Q: What surface of the target does the binder cover?

A: A mostly helical face of an ArsR family transcriptional regulator from Halogeometricum, where hydrophobic patches lie among charged side chains. The structures and binding outcomes here are computational estimates, and none has been measured.

Q: Here are the starting sequences.

Target: MTMDSSTTDDSLPSDLEDILSPSNDRTFDDYLAMQDAIGDRTRFLVVYLLAHDDPHTSTRLADRVGVRPNTLHYHLNKLEDVGLVRKQPEATNGADVRDTHYEATAAGREILEHGVVRLIRRTDDSVEDSDP

Binder: SSSSSRRRREEILDKIEEKFKKWVKYLKELEEKAKKGGETAREALKKLAEGQEEFNEFLRKMIAEELEEE

How is the binder arranged?

A: It is a 70-residue minibinder. Positions 9 to 35 lie in its first helix, 41 to 63 in its second, and 66 onward in a tail loop. Every mutation is in the binder, and each design is built on and compared with the baseline, the best design so far.

Q: Glu10 forms a salt bridge with target Arg41, Glu17 lies against target Asp40 and Arg41, and Leu59 touches target Phe44. Do asparagine in place of Glu10, tyrosine in place of Glu17 and histidine in place of Leu59 enhance binding?

A: No, predicted binding falls sharply, and no reliable pose emerges. Removing acids near the arginine and adding polarity beside the phenylalanine could both contribute.

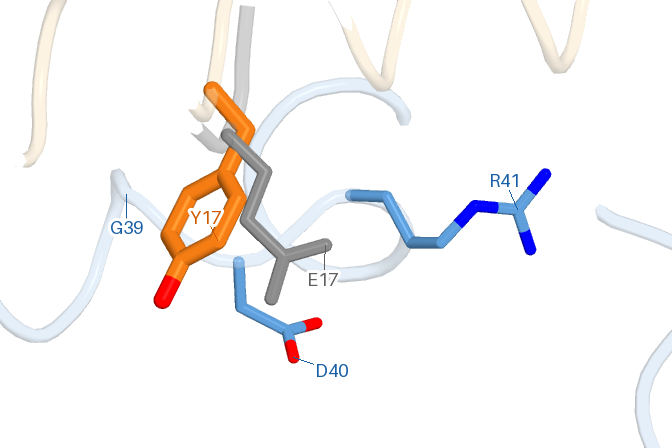
Tyrosine in place of Glu17, overlaid on the baseline pose near target Asp40 and Arg41, with the old side chain gray, the new orange and target residues blue. The close-ups each come from a single predicted structure, whose polar contacts are dashed; the discussion ignores those that don't recur across predictions.

Q: Ile16 rests on target Phe44, Ala44 has no stable contact, and Glu68 grazes target Tyr48. How would binding shift with asparagine in place of Ile16, threonine in place of Ala44 and arginine in place of Glu68?

A: It would likely weaken greatly. The binder's placement becomes uncertain, perhaps because asparagine is a poor partner for a hydrophobic ring.

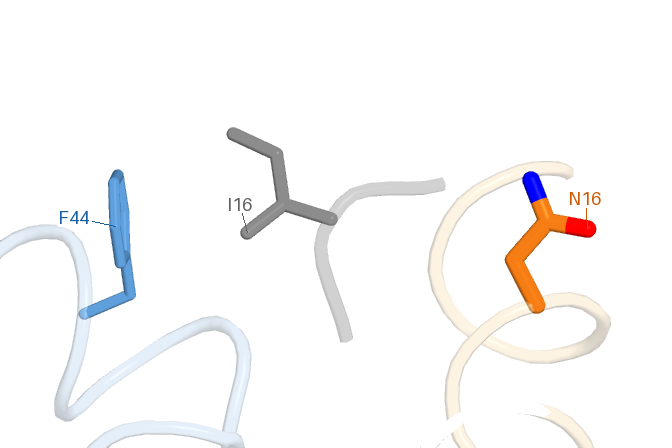
Asparagine in place of Ile16, overlaid on the baseline pose by target Phe44.

Q: Phe20 covers target Ile38, Gly39 and Phe44, and Leu27 meets target Leu32. Are leucine in place of Phe20, phenylalanine in place of Leu27 and lysine in place of Glu68 likely to hurt?

A: Yes, probably badly, with no dependable pose. The helix stays hydrophobic, so side-chain shape may matter here.

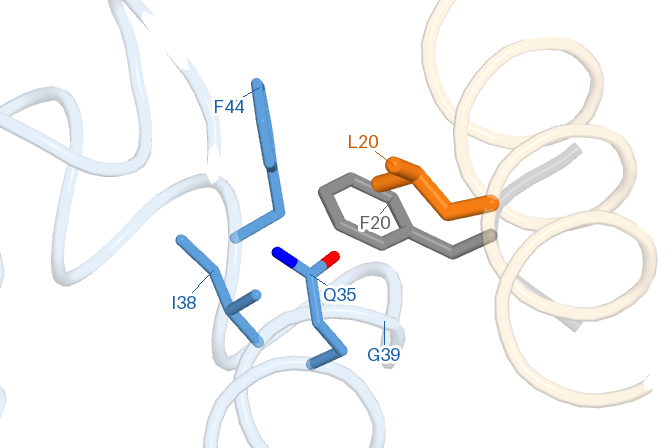
Leucine in place of Phe20, overlaid on the baseline pose by target Ile38, Gly39 and Phe44.

Q: Leu13 touches target Leu45, Leu48 touches target Val117, and Gln52 hydrogen-bonds to the target backbone at Val116 and Val117. Do methionine in place of Leu13 and tyrosine in place of both Leu48 and Gln52 enhance binding?

A: No, predicted binding is far weaker and the pose unresolved. The rings may crowd the site, and tyrosine cannot reproduce glutamine's amide bonding.

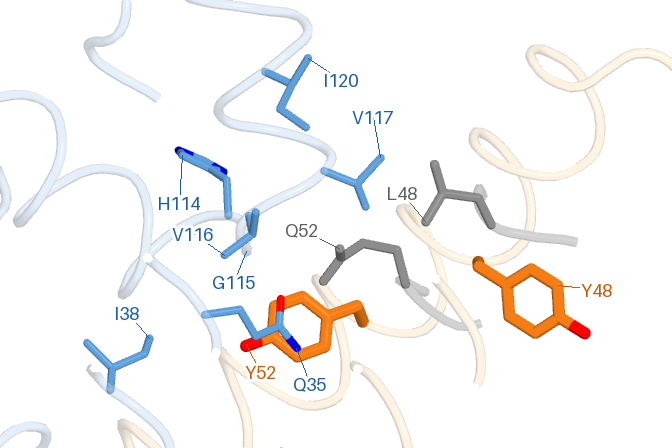
Tyrosine in place of Leu48 and Gln52, near target Val116 and Val117.

Q: Arg9 skims target Leu45, Arg64 and Val65, and Ala41 touches target Asp15. How would binding shift with phenylalanine in place of Arg9, aspartate in place of Ala41 and isoleucine in place of Ala44?

A: It would likely weaken greatly. The binder docks differently, with Phe9 on target Leu16, Ile19, Leu20 and Phe28, and positions 41 and 44 disengaged. The exposed ring may favor this other hydrophobic patch.

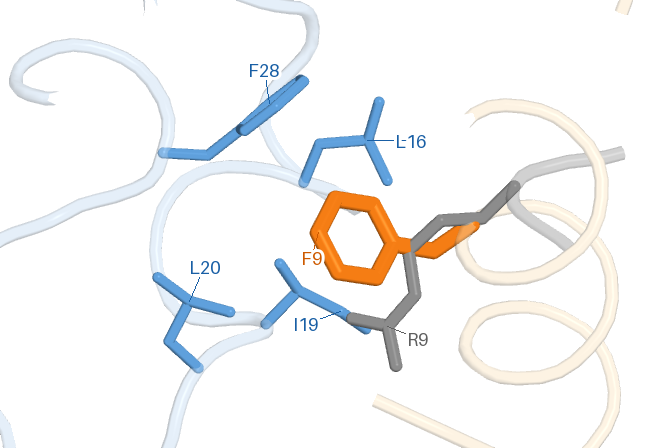
Phenylalanine in place of Arg9 by target Leu16, Ile19, Leu20 and Phe28, with the old binder overlaid on the new pose.

Q: Glu10 pairs with target Arg41, Ala41 meets target Asp15, and Glu66 has no lasting contact. Are aspartate in place of Glu10, lysine in place of Ala41 and isoleucine in place of Glu66 likely to hurt?

A: No, they should help, and this becomes the baseline. In a shifted pose, Asp10 keeps the salt bridge and also lies against the arginine, Ile66 reaches target Tyr48, and Lys41 has no steady partner. Closer packing may explain the gain, though no mutation is isolated.

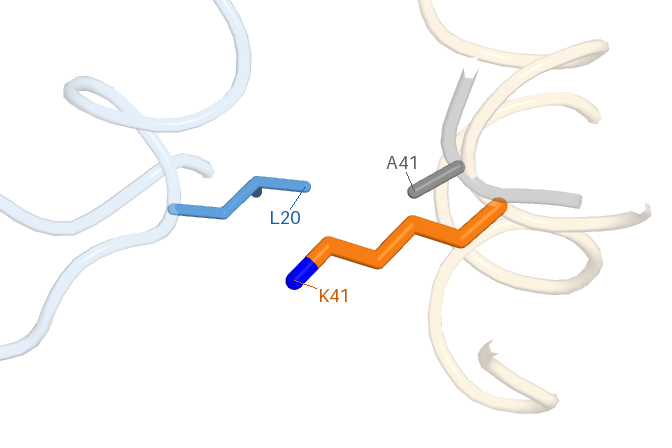
Lysine in place of Ala41 near target Leu20, with the old binder overlaid on the new pose.

Q: Val24 touches target Gln35, Ala44 is free, and Ile63 meets target Phe44 and Leu112. Do threonine in place of Val24, isoleucine in place of Ala44 and alanine in place of Ile63 enhance binding?

A: No, predicted binding is about the same, so the baseline stays. Thr24 hydrogen-bonds to target Gln35 and Ile44 reaches target Leu16, while Ala63 trades its old contacts for target Tyr48. Gains and losses may cancel.

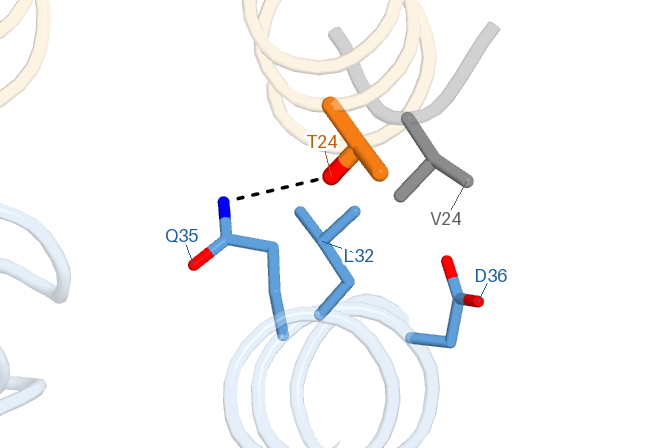
Threonine in place of Val24, by target Leu32, Gln35 and Asp36.

Q: Glu17 sits near the like-charged target Asp40, Val24 touches target Gln35, and Ala49 has no partner. How would binding shift with glutamine in place of Glu17, leucine in place of Val24 and glutamine in place of Ala49?

A: It would probably not shift much. Gln17 retains a hydrogen bond to target Arg41's backbone, Leu24 moves onto target Leu32 and Asp36, and Gln49 stays free. Position 17 apparently need not be charged.

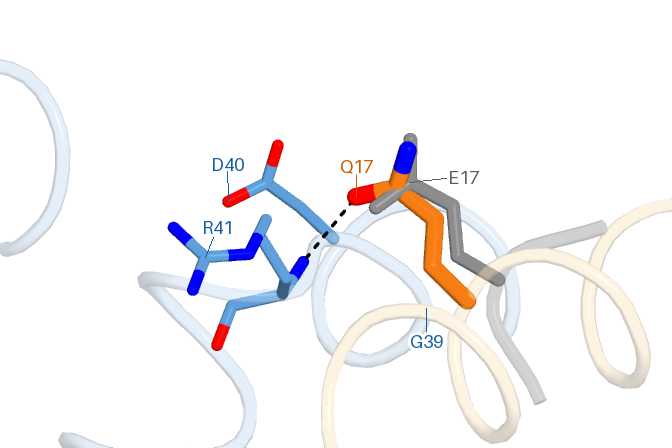
Glutamine in place of Glu17, by target Asp40 and Arg41.

Q: Trp23 hydrogen-bonds to target Gln35, which Val24 also touches. Are phenylalanine in place of Trp23 and threonine in place of Val24 likely to hurt?

A: No, the interaction probably stays much the same. Phe23 only brushes that glutamine while Thr24 rests against it, suggesting that tryptophan's hydrogen bond is dispensable.

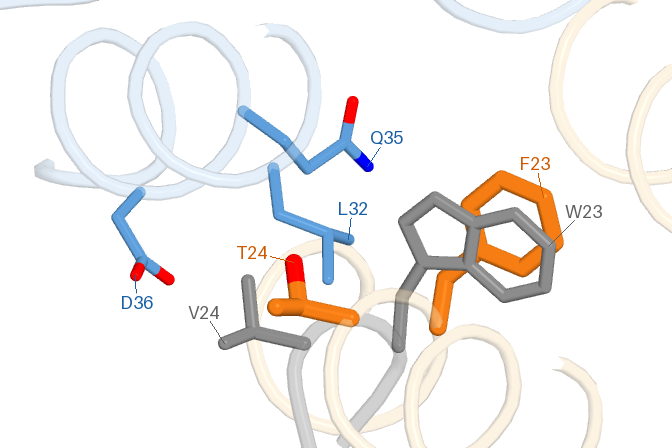
Phenylalanine in place of Trp23 and threonine in place of Val24, by target Gln35.

Q: Glu31 lies on target Phe28 near target Asp29, and Leu67 touches target Tyr48. Do lysine in place of Glu31 and proline in place of Leu67 enhance binding?

A: Yes, binding is predicted to improve, and both join the baseline. Lys31 forms a salt bridge with target Asp29 and touches target Leu16 and Phe28. Turning repulsion into attraction is a plausible cause, but the tail changes too: Pro67 disengages and binder Glu69 pairs with target Arg64.

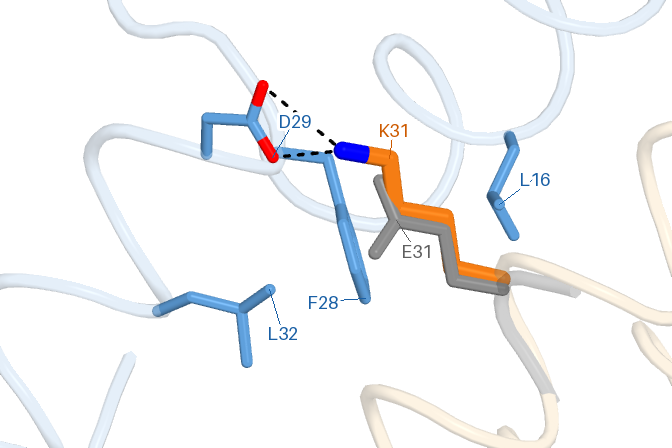
Lysine in place of Glu31 by target Phe28 and Asp29, with the old binder overlaid on the new pose.

Q: Phe20 spans target Gln35, Ile38, Gly39 and Phe44. Leu48 now only skims target Leu16 and Ile19, and Gln52 target Val116 and Val117. How would binding shift with valine in place of Phe20, asparagine in place of Leu48 and lysine in place of Gln52?

A: It would likely weaken. Asn48 remains peripheral and Lys52 leans on target Val117. Val20 loses target Gln35 and Phe44, so it may be too small.

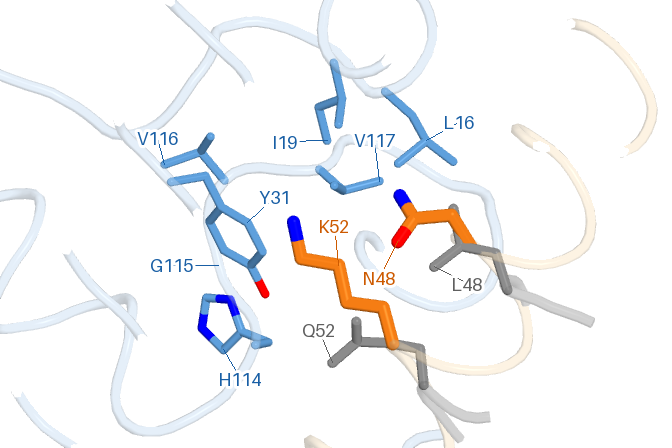
Asparagine in place of Leu48 and lysine in place of Gln52, near target Leu16, Ile19 and Val117.

Q: Glu17 bonds to target Arg41's backbone, Lys35 is free, and Ile63 touches target Phe44 and Tyr48. Are tyrosine in place of Glu17, arginine in place of Lys35 and leucine in place of Ile63 likely to hurt?

A: Yes, probably severely. Arg35 stays free and Leu63 keeps the same partners, but Tyr17 loses the hydrogen bond and binder Asp10 packs less closely against target Arg41. Tyrosine's bulk may displace the helix, consistent with its earlier appearance.

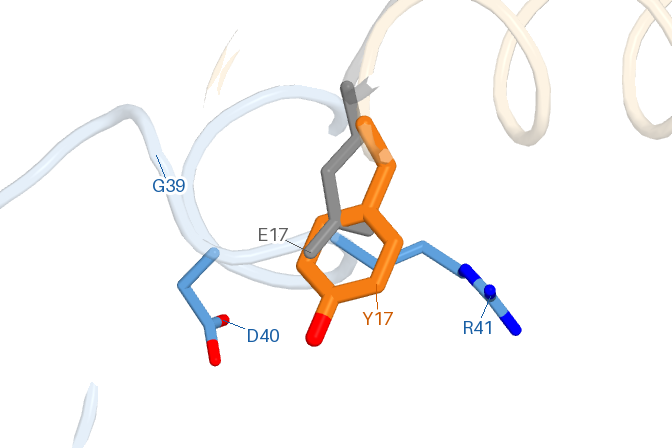
Tyrosine in place of Glu17, by target Gly39, Asp40 and Arg41.

Q: Neither Ala44 nor Glu70 has a steady target contact. Do isoleucine in place of Ala44 and glutamine in place of Glu70 enhance binding?

A: No, predicted binding is essentially unaltered. Neither new side chain engages the target, which probably explains it.

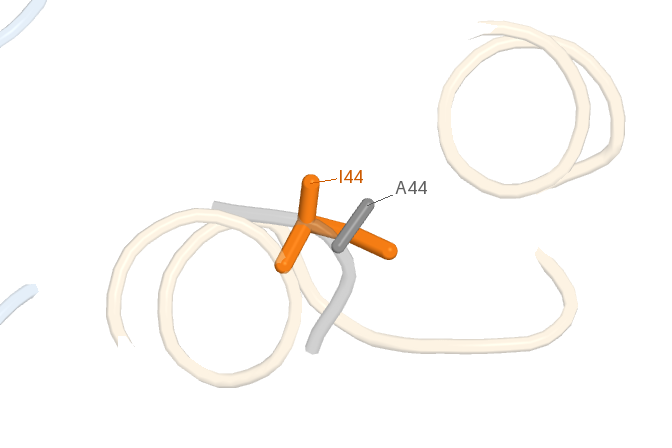
Isoleucine in place of Ala44, with no target residue close enough to draw.

Q: Leu13 touches target Arg41 and Leu45, Ile63 touches target Phe44 and Tyr48, and Glu68 is free. How would binding shift with tyrosine in place of Leu13, phenylalanine in place of Ile63 and alanine in place of Glu68?

A: It would likely weaken greatly. Tyr13 adds target Phe44, Phe63 exchanges target Tyr48 for Leu112, and Ala68 stays free. The rings may push the binder aside, since its Arg9 loses hydrogen bonds to the backbone of target Arg64 and Val65.

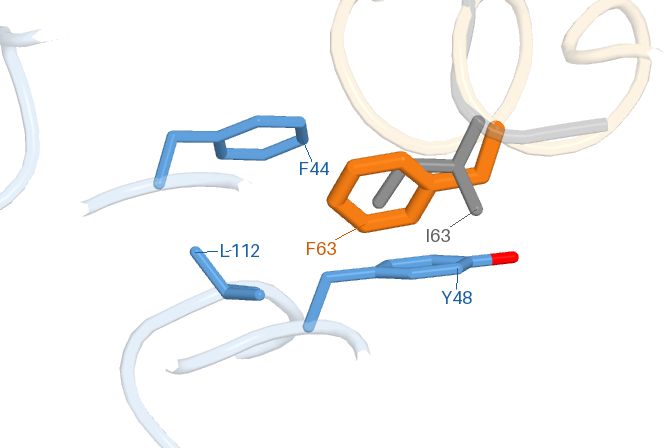
Phenylalanine in place of Ile63 by target Phe44, Tyr48 and Leu112, with the old binder overlaid on the new pose.

Q: Asp10 pairs with target Arg41, Lys41 now pairs with target Asp15, and Glu53 is free. Are glutamate in place of Asp10, arginine in place of Lys41 and leucine in place of Glu53 likely to hurt?

A: No, the interaction probably holds about level. Glu10's backbone bonds to target Arg41, binder Arg41 bonds to target Ser14's backbone, and Leu53 grazes target Ile120. These hydrogen bonds may offset the lost salt bridges.

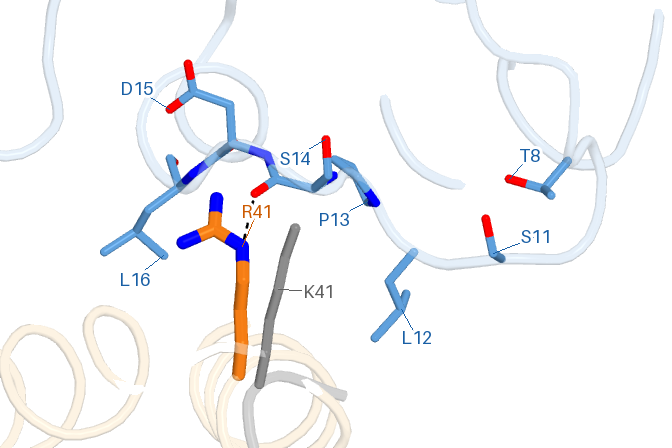
Arginine in place of Lys41, by target Ser14 and Asp15.

Q: Val24 touches target Gln35, Ala49 barely reaches target Arg121, and Glu70 is free. Do threonine in place of Val24, aspartate in place of Ala49 and glutamine in place of Glu70 enhance binding?

A: Yes, predicted binding improves, making this the baseline. Asp49 forms a salt bridge with target Arg121, Thr24 hydrogen-bonds to target Gln35, and Gln70 stays free. As the pose shifts, binder Lys28 pairs with target Asp36. Thr24 and Gln70 appear earlier in neutral designs, which points toward Asp49 without isolating it.

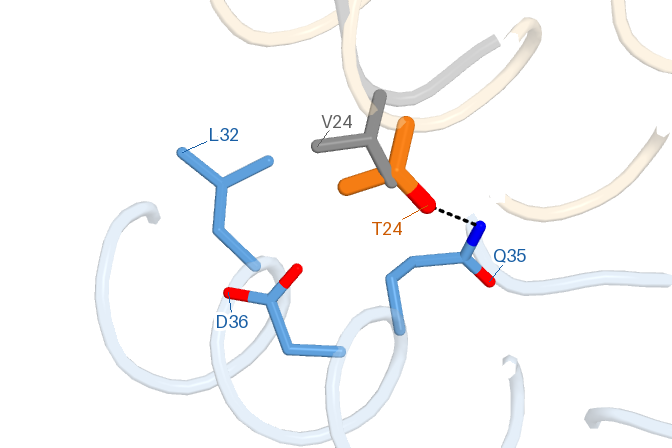
Threonine in place of Val24, by target Gln35 and Asp36.

Q: Phe20 covers target Gln35, Ile38, Gly39 and Phe44, Lys35 now touches target Asp15, and Ile63 meets target Phe44 and Tyr48. How would binding shift with leucine in place of Phe20, leucine in place of Lys35 and phenylalanine in place of Ile63?

A: It would likely weaken. Leu20 loses target Gln35, Leu35 disengages, and Phe63 keeps the same partners. Every design that shrinks Phe20 fares worse, suggesting that the broad ring fits best.

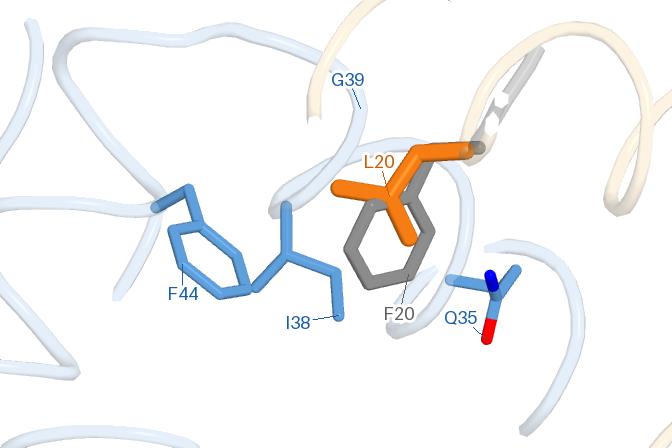
Leucine in place of Phe20, by target Gln35, Ile38, Gly39 and Phe44.

Q: Arg9 bonds to the target backbone at Arg64 and Val65, Gln52 does so at Val116 and Val117, and Lys35 touches target Asp15. Are glutamate in place of Arg9, histidine in place of Lys35 and methionine in place of Gln52 likely to hurt?

A: Yes, they likely do. Glu9 gains a salt bridge with target Arg64, His35 grazes target Pro13, and Met52 rests on target Val117. The backbone hydrogen bonds disappear, and the new charge pair apparently cannot compensate.

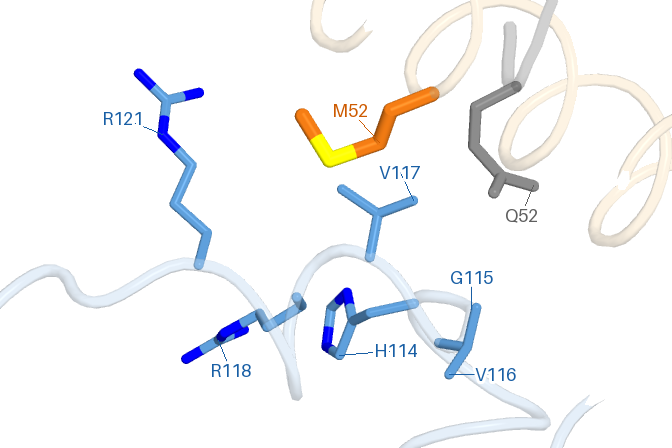
Methionine in place of Gln52, by target Val116 and Val117.

Q: Which design comes out best?

A: The one carrying Asp10, Thr24, Lys31, Lys41, Asp49, Ile66, Pro67 and Gln70. It has a confidently modelled interface and is predicted to bind far better than the start.

Its sequence: SSSSSRRRRDEILDKIEEKFKKWTKYLKELKEKAKKGGETKREALKKLDEGQEEFNEFLRKMIAEIPEEQ

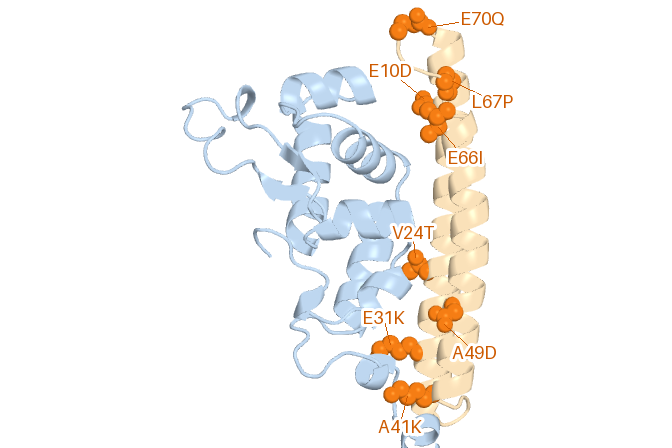
The final complex, with the target pale blue, the binder pale orange and side chains that differ from the start as orange spheres.

Q: What does this target want from a binder?

A: The predictions favor a hydrophobic center around target Phe44: binder Phe20, supported by aliphatic side chains at 13, 16, 59 and 63. They also favor binder Arg9, Gln52 and Asn56 bonding to the target backbone, and glutamate or glutamine doing so at 17.

Around that center, they favor complementary charges: binder acids at 10 and 14 for target Arg41 and at 49 for target Arg121, and binder lysines at 28 and 31 for target Asp36 and Asp29. Binder positions 24, 44 and 70 appear tolerant.

Because the mutations come in groups, individual effects remain inferences. Still, the predictions argue against shrinking binder Phe20, making position 16 polar, replacing Gln52, or putting aromatic rings at 9, 13, 17 or 63.